Side-chain requirements for an antibody Fv against a Nocardiopsis immunity protein

The site on this target, a contact-dependent growth inhibition system immunity protein from Nocardiopsis, mixes acidic side chains with exposed aromatic rings and loop backbone. A binder must cover the nonpolar surface while compensating the polar groups for the water it displaces.

Target sequence: MSNIEEKYPTIKKLFITYLHQDWTIDGENLPDLFENLKALQGMSADLIQEINSLLSENYSNEDLDYIFFNRWLAGYEPDEDEGETWHDVLRQIRSISESYSQK

Starting Fv: VH: EVQLQESGPGLVKPSQSLSLTCTVTGYSIALNILWNWLRQLPGNKLEWMGYIQNERSIKYNPSLKRRISITRDTSKNQFFLQLNSVTTEDTATYYCARMERSLSLRIDYWGQGTSVTVSS VL: DIQMTQTTSSLSASLGDRVTISCRASQDIRDGLNWYQQKPDGTVKLLIYYASSLQSGVPSRFSGSGSGTDYSLTISNLDQDDIATYFCQQAYSRTATFGGGTKLEIK

Folding the sequences together gives this model.
């Protein structure tokens, strides 16, 4: 039905280009990545908009896992031992992005 | 051609650890793929145990999480299962397998299976 | 978490028959459904992935169908080599779960 890549191209770019298998080359965690990479800071407004839209849908954690892990081959994953979901990861990215988009 | 072969002891005593090796030929285990352990319990009950992709990407079946460890040695092209504190309920045929990460998480290559009995 | 049910545990059919093996998931698995063949010697082979896609090297007389929670494997023109146990597996979650299997016998 809807094409996830057309709807969320900035989130796709984030996972494919920056949150790939070797993402720790660029930082220790998500805040550190955004601090170190101006390209991520520049995506912040689009990330906020796309994350808000995605979170307003009825995706389950398994739906998002299928998209991010299986289709986009994310190297960054939620900390399942701490009960973290993909929704939690997206909320963290949104929160970080909000700190950069106000500039 | 990709081939997987399980090896290890066929008999283990209760409370000891079960250790198995999967030797992979025809494909590098360092590539972006999921290297799995499964077992078949009595009654045809297939159970996924866990996988390793690399040292930062390991996932275990919650039912086994406190007893299981999966590791790899890329220089030998092998990956390993350790299951601690075994009981007779761990008697099974154990399989190693390759799970393709992309489209469908399909398990496209299986080892031949190795029978392990847990008995006093 | 996701339970897979194969209500038929064994099935007997004749050479040349068409048989259908059913599999039900406890929730919508969005075509994340794979089928496996386990021969009597214990060897396992992937047949169908993503509900209906045929694995390379598998005869076209095997086919998969279904969606949502209900899936089927169809074997046409049943052959002696088809004596096996057939398992469905949800691959929607990385914590894969399997059906209980359907044993196929040729009479």
């Amino acid at each position: 039905m809807s094409n996830i890549e057309e709807k969320y191209p900035t989130i796709k770019k984030l996972f494919i280009t920056y949150l790939h298998q070797d993402w720790t080359i660029d930082g220790e965690n998500l805040p550190d990545l955004f601090e170190n990479l101006k390209a991520l800071q520049g995506m912040s407004a689009d990330l906020i908009q796309e994350i808000n839209s995605l979170l307003s849908e009825n995706y389950s954690n398994e739906d998002l896992d299928y998209i991010f892990f299986n289709r986009w081959l994310a190297g960054y994953e939620p900390d399942e031992d701490e009960g973290e979901t993909w929704h939690d990861v997206l909320r963290q990215i949104r929160s970080i992005s909000e700190s950069y988009s106000q500039k | 051609e990709v081939q997987l072969q399980e090896s290890g002891p066929g008999l283990v005593k209760p409370s000891q650890s079960l250790s198995l090796t999967c030797t992979v030929t025809g494909y590098s285990i360092a590539l972006n793929i999921l290297w799995n352990w499964l077992r078949q319990l009595p009654g045809n009950k297939l159970e996924w145990m866990g996988y390793i992709q690399n040292e930062r990407s390991i996932k275990y079946n919650p039912s086994l999480k406190r007893r299981i460890s999966i590791t790899r040695d890329t220089s030998k092209n092998q990956f390993f299962l350790q299951l601690n504190s075994v009981t007779t309920e761990d008697t099974a045929t154990y399989y190693c397998a390759r799970m393709e990460r992309s489209l469908s998480l399909r398990i496209d290559y299986w080892g031949q299976g190795t029978s392990v009995t847990v008995s006093s | 978490d996701i339970q897979m049910t194969q209500t038929t545990s064994s099935l007997s059919a004749s050479l040349g028959d068409r048989v259908t093996i059913s599999c039900r998931a406890s929730q919508d698995i969005r075509d994340g459904l794979n089928w496996y063949q386990q021969k009597p010697d214990g060897t396992v082979k992937l047949l169908i992935y993503y509900a209906s896609s045929l694995q390379s090297g598998v005869p076209s007389r095997f086919s998969g169908s279904g969606s949502g929670t209900d899936y089927s494997l169809t074997i046409s023109n049943l052959d002696q080599d088809d004596i096996a146990t057939y398992f469905c597996q949800q691959a929607y979650s990385r914590t894969a779960t399997f059906g209980g299997g359907t044993k196929l016998e040729i009479k």

All structures and binding effects described here are predicted by computation rather than measured. Numbering is sequential along each chain; binder residues carry the prefix VH or VL, and unprefixed residues belong to the target. Each trial is compared with the parent, the best design up to that point, and its mutations are carried forward only where stated.

Trial 1 combines VH N32->F, VH R101->Y, VH S102->G and VH L105->W, and the variant is predicted to bind far less tightly than the parent. In the parent, VH R101 lies against F69 and L73 and hydrogen-bonds to the backbone of L73 and A74, while VH N32 meets Q21 and VH L105 meets N70. The variant cannot be placed reliably, so lost arginine bonds and crowding by three new aromatic side chains are only possible causes.

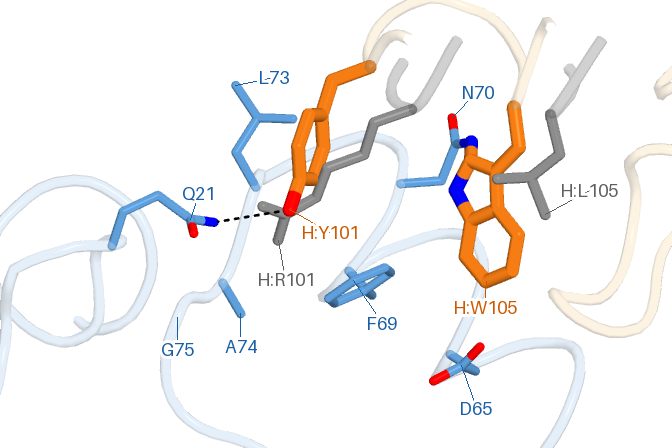
VH R101->Y and VH L105->W near F69, N70, L73 and A74, with old side chains gray, new ones orange and target residues blue. Here and below, any dashes link polar atoms that lie close in one sampled model; the text counts only contacts that most of the models share.

In trial 2, VL Y92->H is predicted to disfavor binding. The tyrosine rests against E62, D63 and Y66 and hydrogen-bonds to D63. The shorter histidine may not reach that carboxylate, although its modelled position is uncertain.

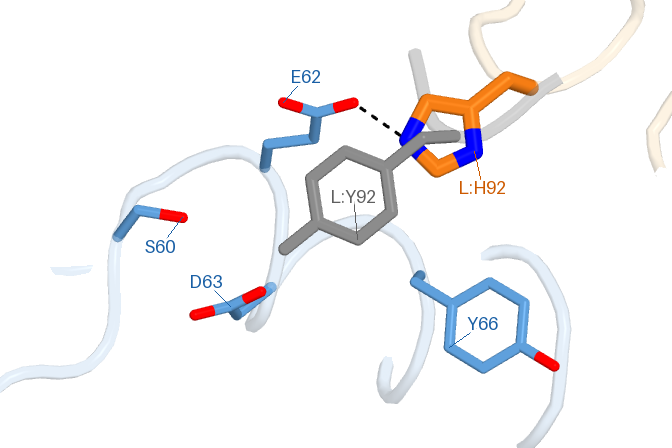
VL Y92->H near E62, D63 and Y66.

Trial 3 pairs VH Q53->R with VH L105->I and is expected to strengthen the complex greatly. The glutamine only grazes F69, whereas the arginine forms a salt bridge with E77 and a hydrogen bond to the G75 backbone. Isoleucine preserves the contact with N70. The long, cationic arginine is the likelier contributor, but it is not tested alone and other contacts also shift. Both mutations are carried forward.

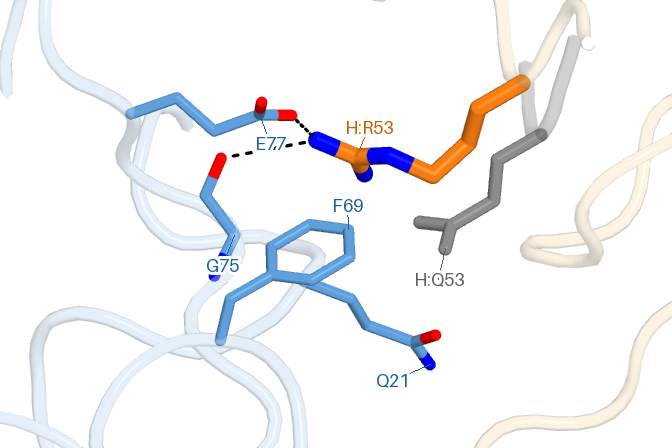
VH Q53->R near F69, G75 and E77.

Trial 4, with VH Y51->F and VH S102->V, gives a predicted poorer binder than the parent. Phenylalanine sits more fully against F69, and valine, like serine, only brushes L73. VL S93 gains contact with E62, while the VL G32 backbone loses a hydrogen bond to Y66. These mixed changes do not clearly explain the decline.

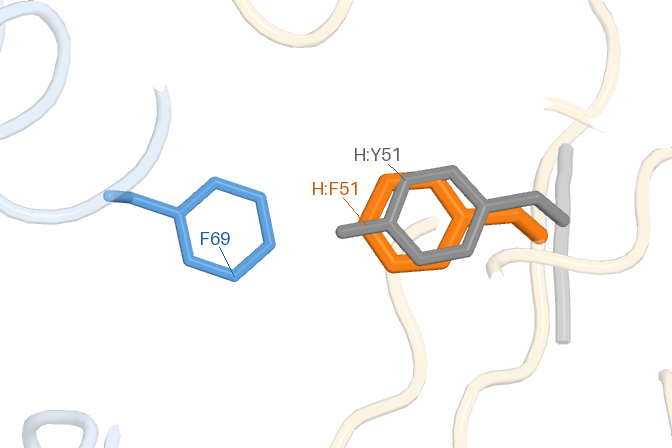
VH Y51->F near F69.

In trial 5, VH I105->N is a predicted upgrade to binding. Isoleucine merely rests against N70, whereas asparagine hydrogen-bonds to it, suggesting that an amide is the better partner for the target's amide. Nearby, VH R101 gains bonds to N70 and L73 and the VH L103 backbone gains one to Y66, although some bonds elsewhere are lost. This variant becomes the parent.

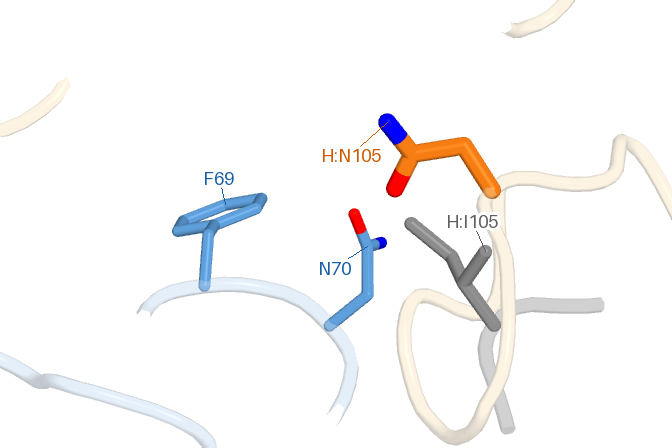
VH I105->N near F69 and N70.

In trial 6, the VL R94->N form is predicted to perform far worse than the parent. The arginine forms salt bridges with both D65 and E77 while lying against F69; asparagine retains just a hydrogen bond to D65. A short, neutral side chain apparently cannot span these carboxylates or offset their charge.

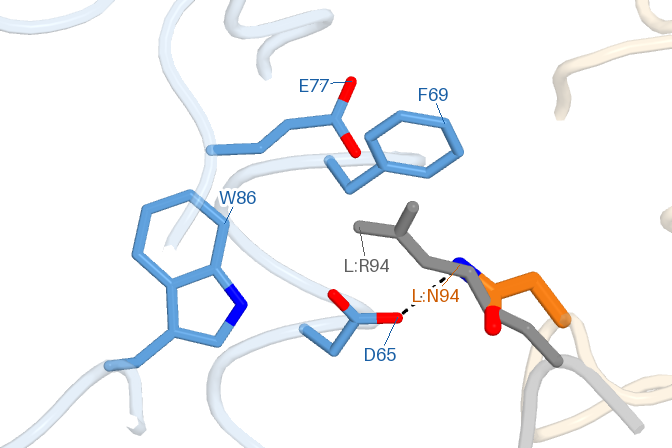
VL R94->N near D65, F69 and E77.

Trial 7 combines VH I33->Y, VH Y51->T, VH S102->R and VL S53->T, and the variant is predicted to bind more tightly than the parent. VH R102 settles against L73, which serine scarcely reaches; the other new residues make no persistent target contact. VH K59 gains a salt bridge with E77, and VH N32 loses its packing against Q21. No mutation can be credited individually, and all four are carried forward.

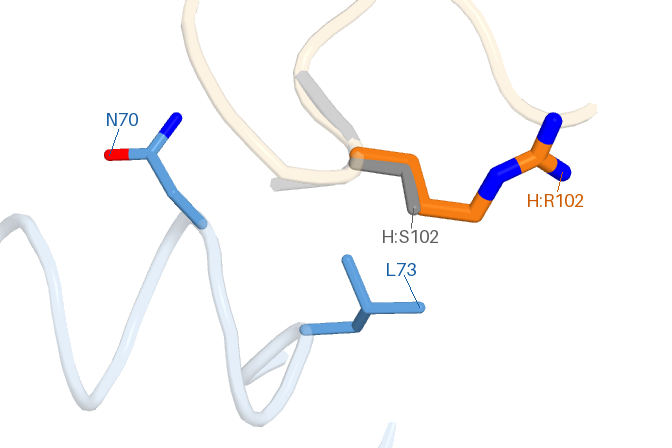
VH S102->R near N70 and L73.

In trial 8, VH S57->G, VH R101->A, VH S104->G and VL Y50->W are together predicted to disfavor binding strongly. Alanine keeps contact with F69 and the backbone bond to N70 but cannot replace the arginine's hydrogen bonds to the backbone of F69, L73 and A74. The bonds from VH S57 to E77 and VL Y50 to Y66 also disappear, so the penalty may be shared.

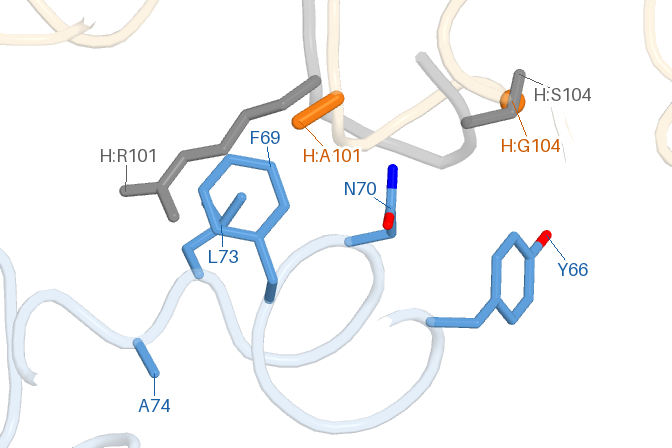
VH R101->A and VH S104->G near Y66, F69, L73 and A74.

Trial 9 pairs VH R56->N with VL S93->Y and is expected to weaken the complex. Asparagine gives up the arginine's contact with T24, while tyrosine adds packing against E62. Either the added contact fails to repay the loss, or the bulky ring may itself be unfavorable.

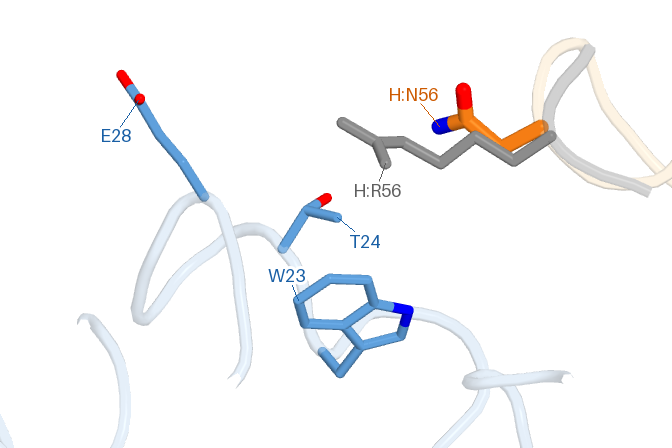
VH R56->N near W23, T24 and E28.

Trial 10, with VH R53->Q, VH R56->E, VH N105->D and VL R30->K, gives a predicted poorer binder. VH D105 still bonds to N70, and VL K30 still pairs with D63. However, VH Q53 loses the bonds to G75 and E77, and VH E56 leaves T24. These losses, and a more negative binder facing an acidic site, plausibly account for the result.

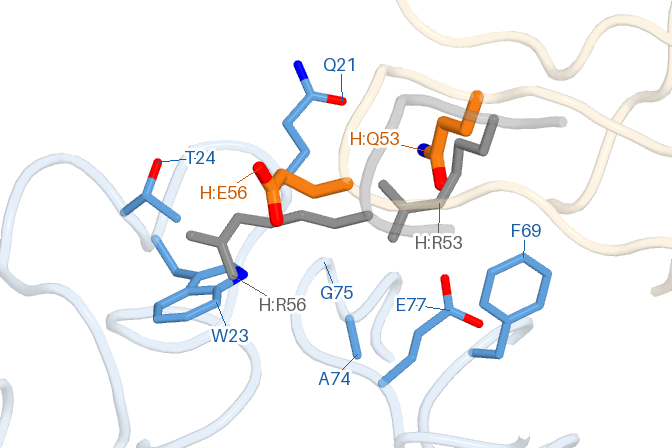
VH R53->Q and VH R56->E near T24, G75 and E77.

In trial 11, VH R53->Q, VH R102->G, VH I107->M and VL R30->K amount to a large predicted downgrade. Glutamine again forfeits the G75 and E77 bonds, and glycine trades packing against L73 for a backbone bond to N70. Lysine retains D63, and methionine stays off the target. VH R101 loses bonds to N70 and L73, perhaps because the adjacent glycine loosens the loop.

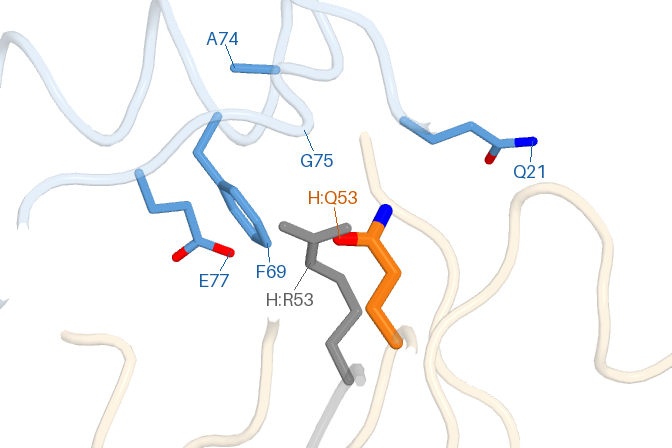
VH R53->Q near F69, G75 and E77.

In trial 12, the form carrying VH S57->R, VH R102->S, VH S104->D and VL A91->G is predicted to perform far worse than the parent. VH R57 bonds to the E77 backbone without forming a salt bridge, and VH S102 exchanges L73 packing for a backbone bond to N70. Neither the aspartate nor the glycine engages the target. VH K59 loses its bridge to E77, suggesting that another large cation disturbs an already occupied region.

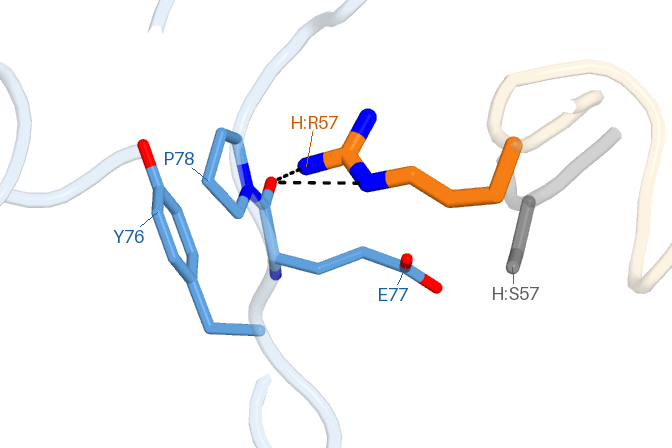
VH S57->R near Y76, E77 and P78.

Trial 13 combines VH R102->S and VL Y92->D, and the variant is predicted to bind far less tightly. Serine again relinquishes L73. Aspartate loses the tyrosine's hydrogen bonds to S60 and D63 and its contact with E62, and is probably repelled by this acidic patch.

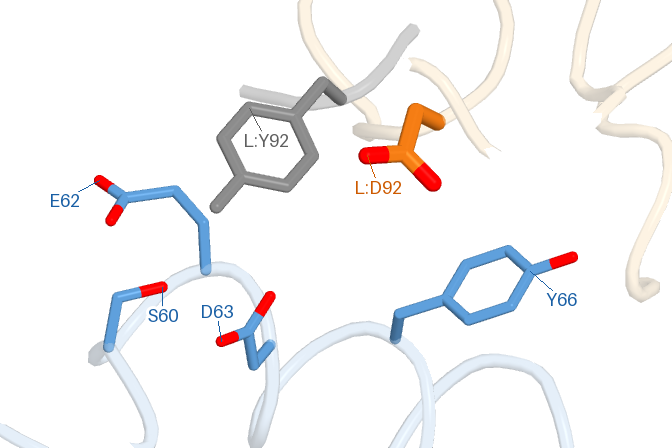
VL Y92->D near S60, E62 and D63.

In trial 14, VH L34->H, VH R53->L, VH L103->M and VL Y92->H are predicted to disfavor binding strongly. VH H34 still meets F69, but VH L53 disengages from the target and VH M103 loses the backbone bond to N70. VL H92 touches E62 without bonding to S60 or D63, consistent with trial 2. Loss of polar contacts on both chains is the likely cause.

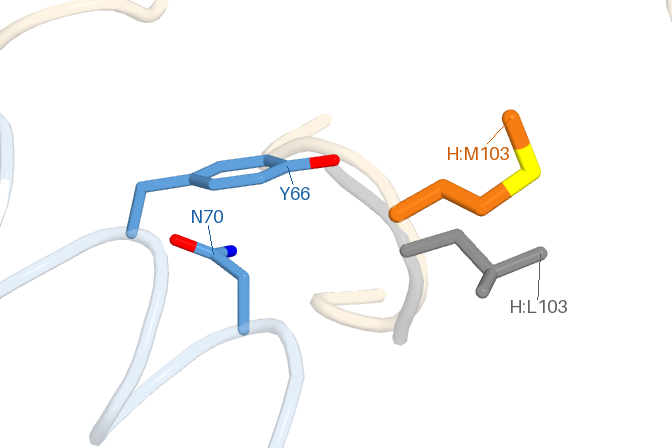
VH L103->M near Y66 and N70.

Trial 15 introduces VH N32->R, VH R56->L, VH R102->G and VL R94->K and is expected to weaken the complex greatly. Lysine preserves the salt bridges to D65 and E77 and the F69 contact, so the cause may lie elsewhere. VH R32 loses the Q21 hydrogen bond, VH L56 only skims T24, and the glycine is again accompanied by lost bonds from its neighbors to N70 and L73.

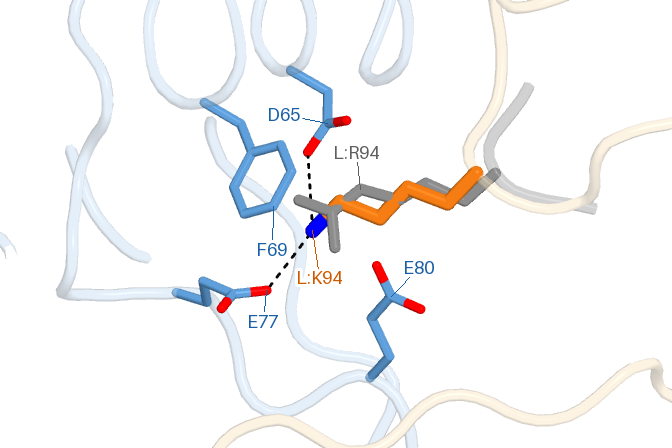
VL R94->K near D65, F69 and E77.

Trial 16, with VH L103->N, VH S104->E, VL R30->S and VL Y92->R, is predicted to give a far poorer binder. VH E104 and VL R92 engage Y66, but VH N103 loses the backbone bonds to Y66 and N70. D63 loses both its salt bridge with VL R30 and its hydrogen bond with VL Y92, which the new contacts apparently cannot offset.

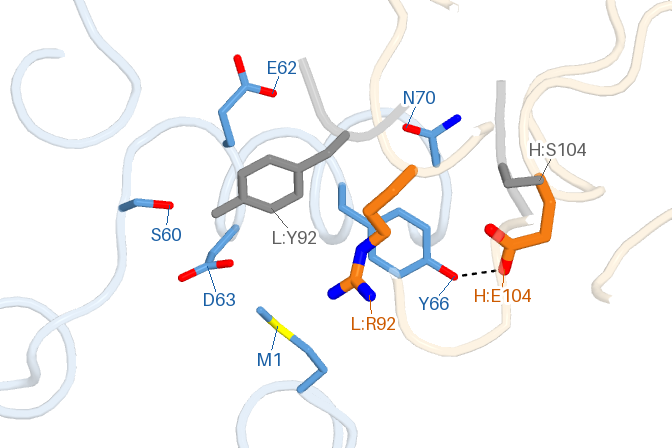
VL Y92->R and VH S104->E near S60, D63, Y66 and N70.

In trial 17, VH L103->E is predicted to be about neutral for binding. The backbone bonds to Y66 and N70 persist, and glutamate adds a salt bridge with R71, whose benefit may be cancelled by the cost of desolvating the charges. The parent is retained.

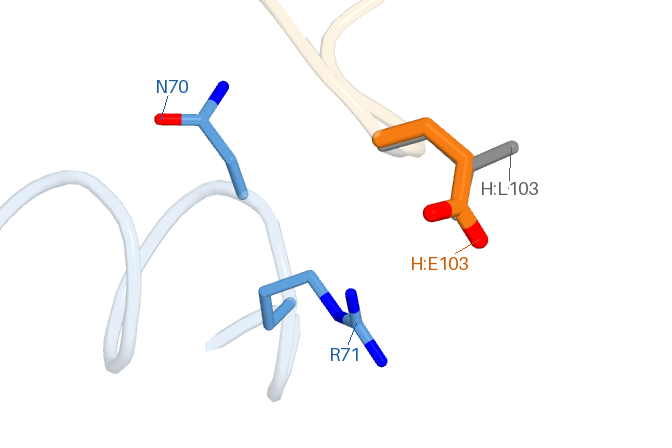
VH L103->E near N70 and R71.

The best design is that of trial 7, predicted to bind far better than the starting Fv. Relative to the start, it carries VH I33->Y, VH Y51->T, VH Q53->R, VH S102->R, VH L105->N and VL S53->T.

Final Fv: VH: EVQLQESGPGLVKPSQSLSLTCTVTGYSIALNYLWNWLRQLPGNKLEWMGTIRNERSIKYNPSLKRRISITRDTSKNQFFLQLNSVTTEDTATYYCARMERRLSNRIDYWGQGTSVTVSS VL: DIQMTQTTSSLSASLGDRVTISCRASQDIRDGLNWYQQKPDGTVKLLIYYASTLQSGVPSRFSGSGSGTDYSLTISNLDQDDIATYFCQQAYSRTATFGGGTKLEIK

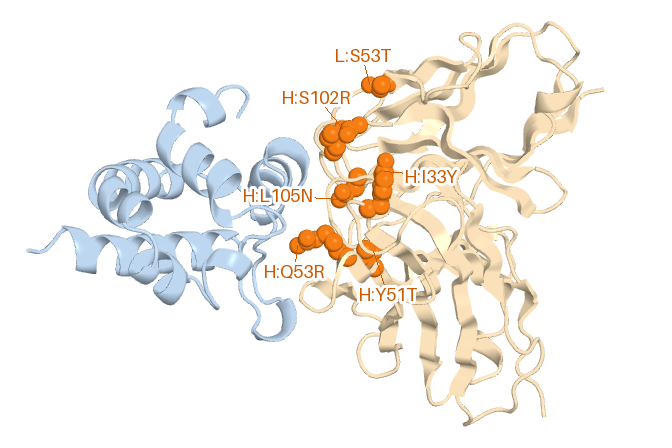
The final complex, with the target pale blue, the binder pale orange and side chains that differ from the start as orange spheres.

The predictions favor long cations placed where they reach the target's carboxylates: VL R94 between D65 and E77, VH R53 and VH K59 at E77, and VL R30 at D63. They also favor arginines that cover nonpolar surface, with VH R101 lying over F69 and L73 while bonding to the backbone, VH R102 on L73 and VH R56 on T24. Neutral hydrogen-bonding residues complete the interface, notably an amide at VH 105 facing N70 and a tyrosine at VL 92 reaching S60 and D63. Single mutations support VL R94, VL Y92 and VH N105; the other preferences are inferred from contacts and combined mutations. VH 103 appears to act mainly through its backbone and accepts leucine or glutamate. The predictions argue against shortening the interface arginines, placing an acid at VL 92 or glycine at VH 102, and adding positive charge at the expense of existing hydrogen bonds.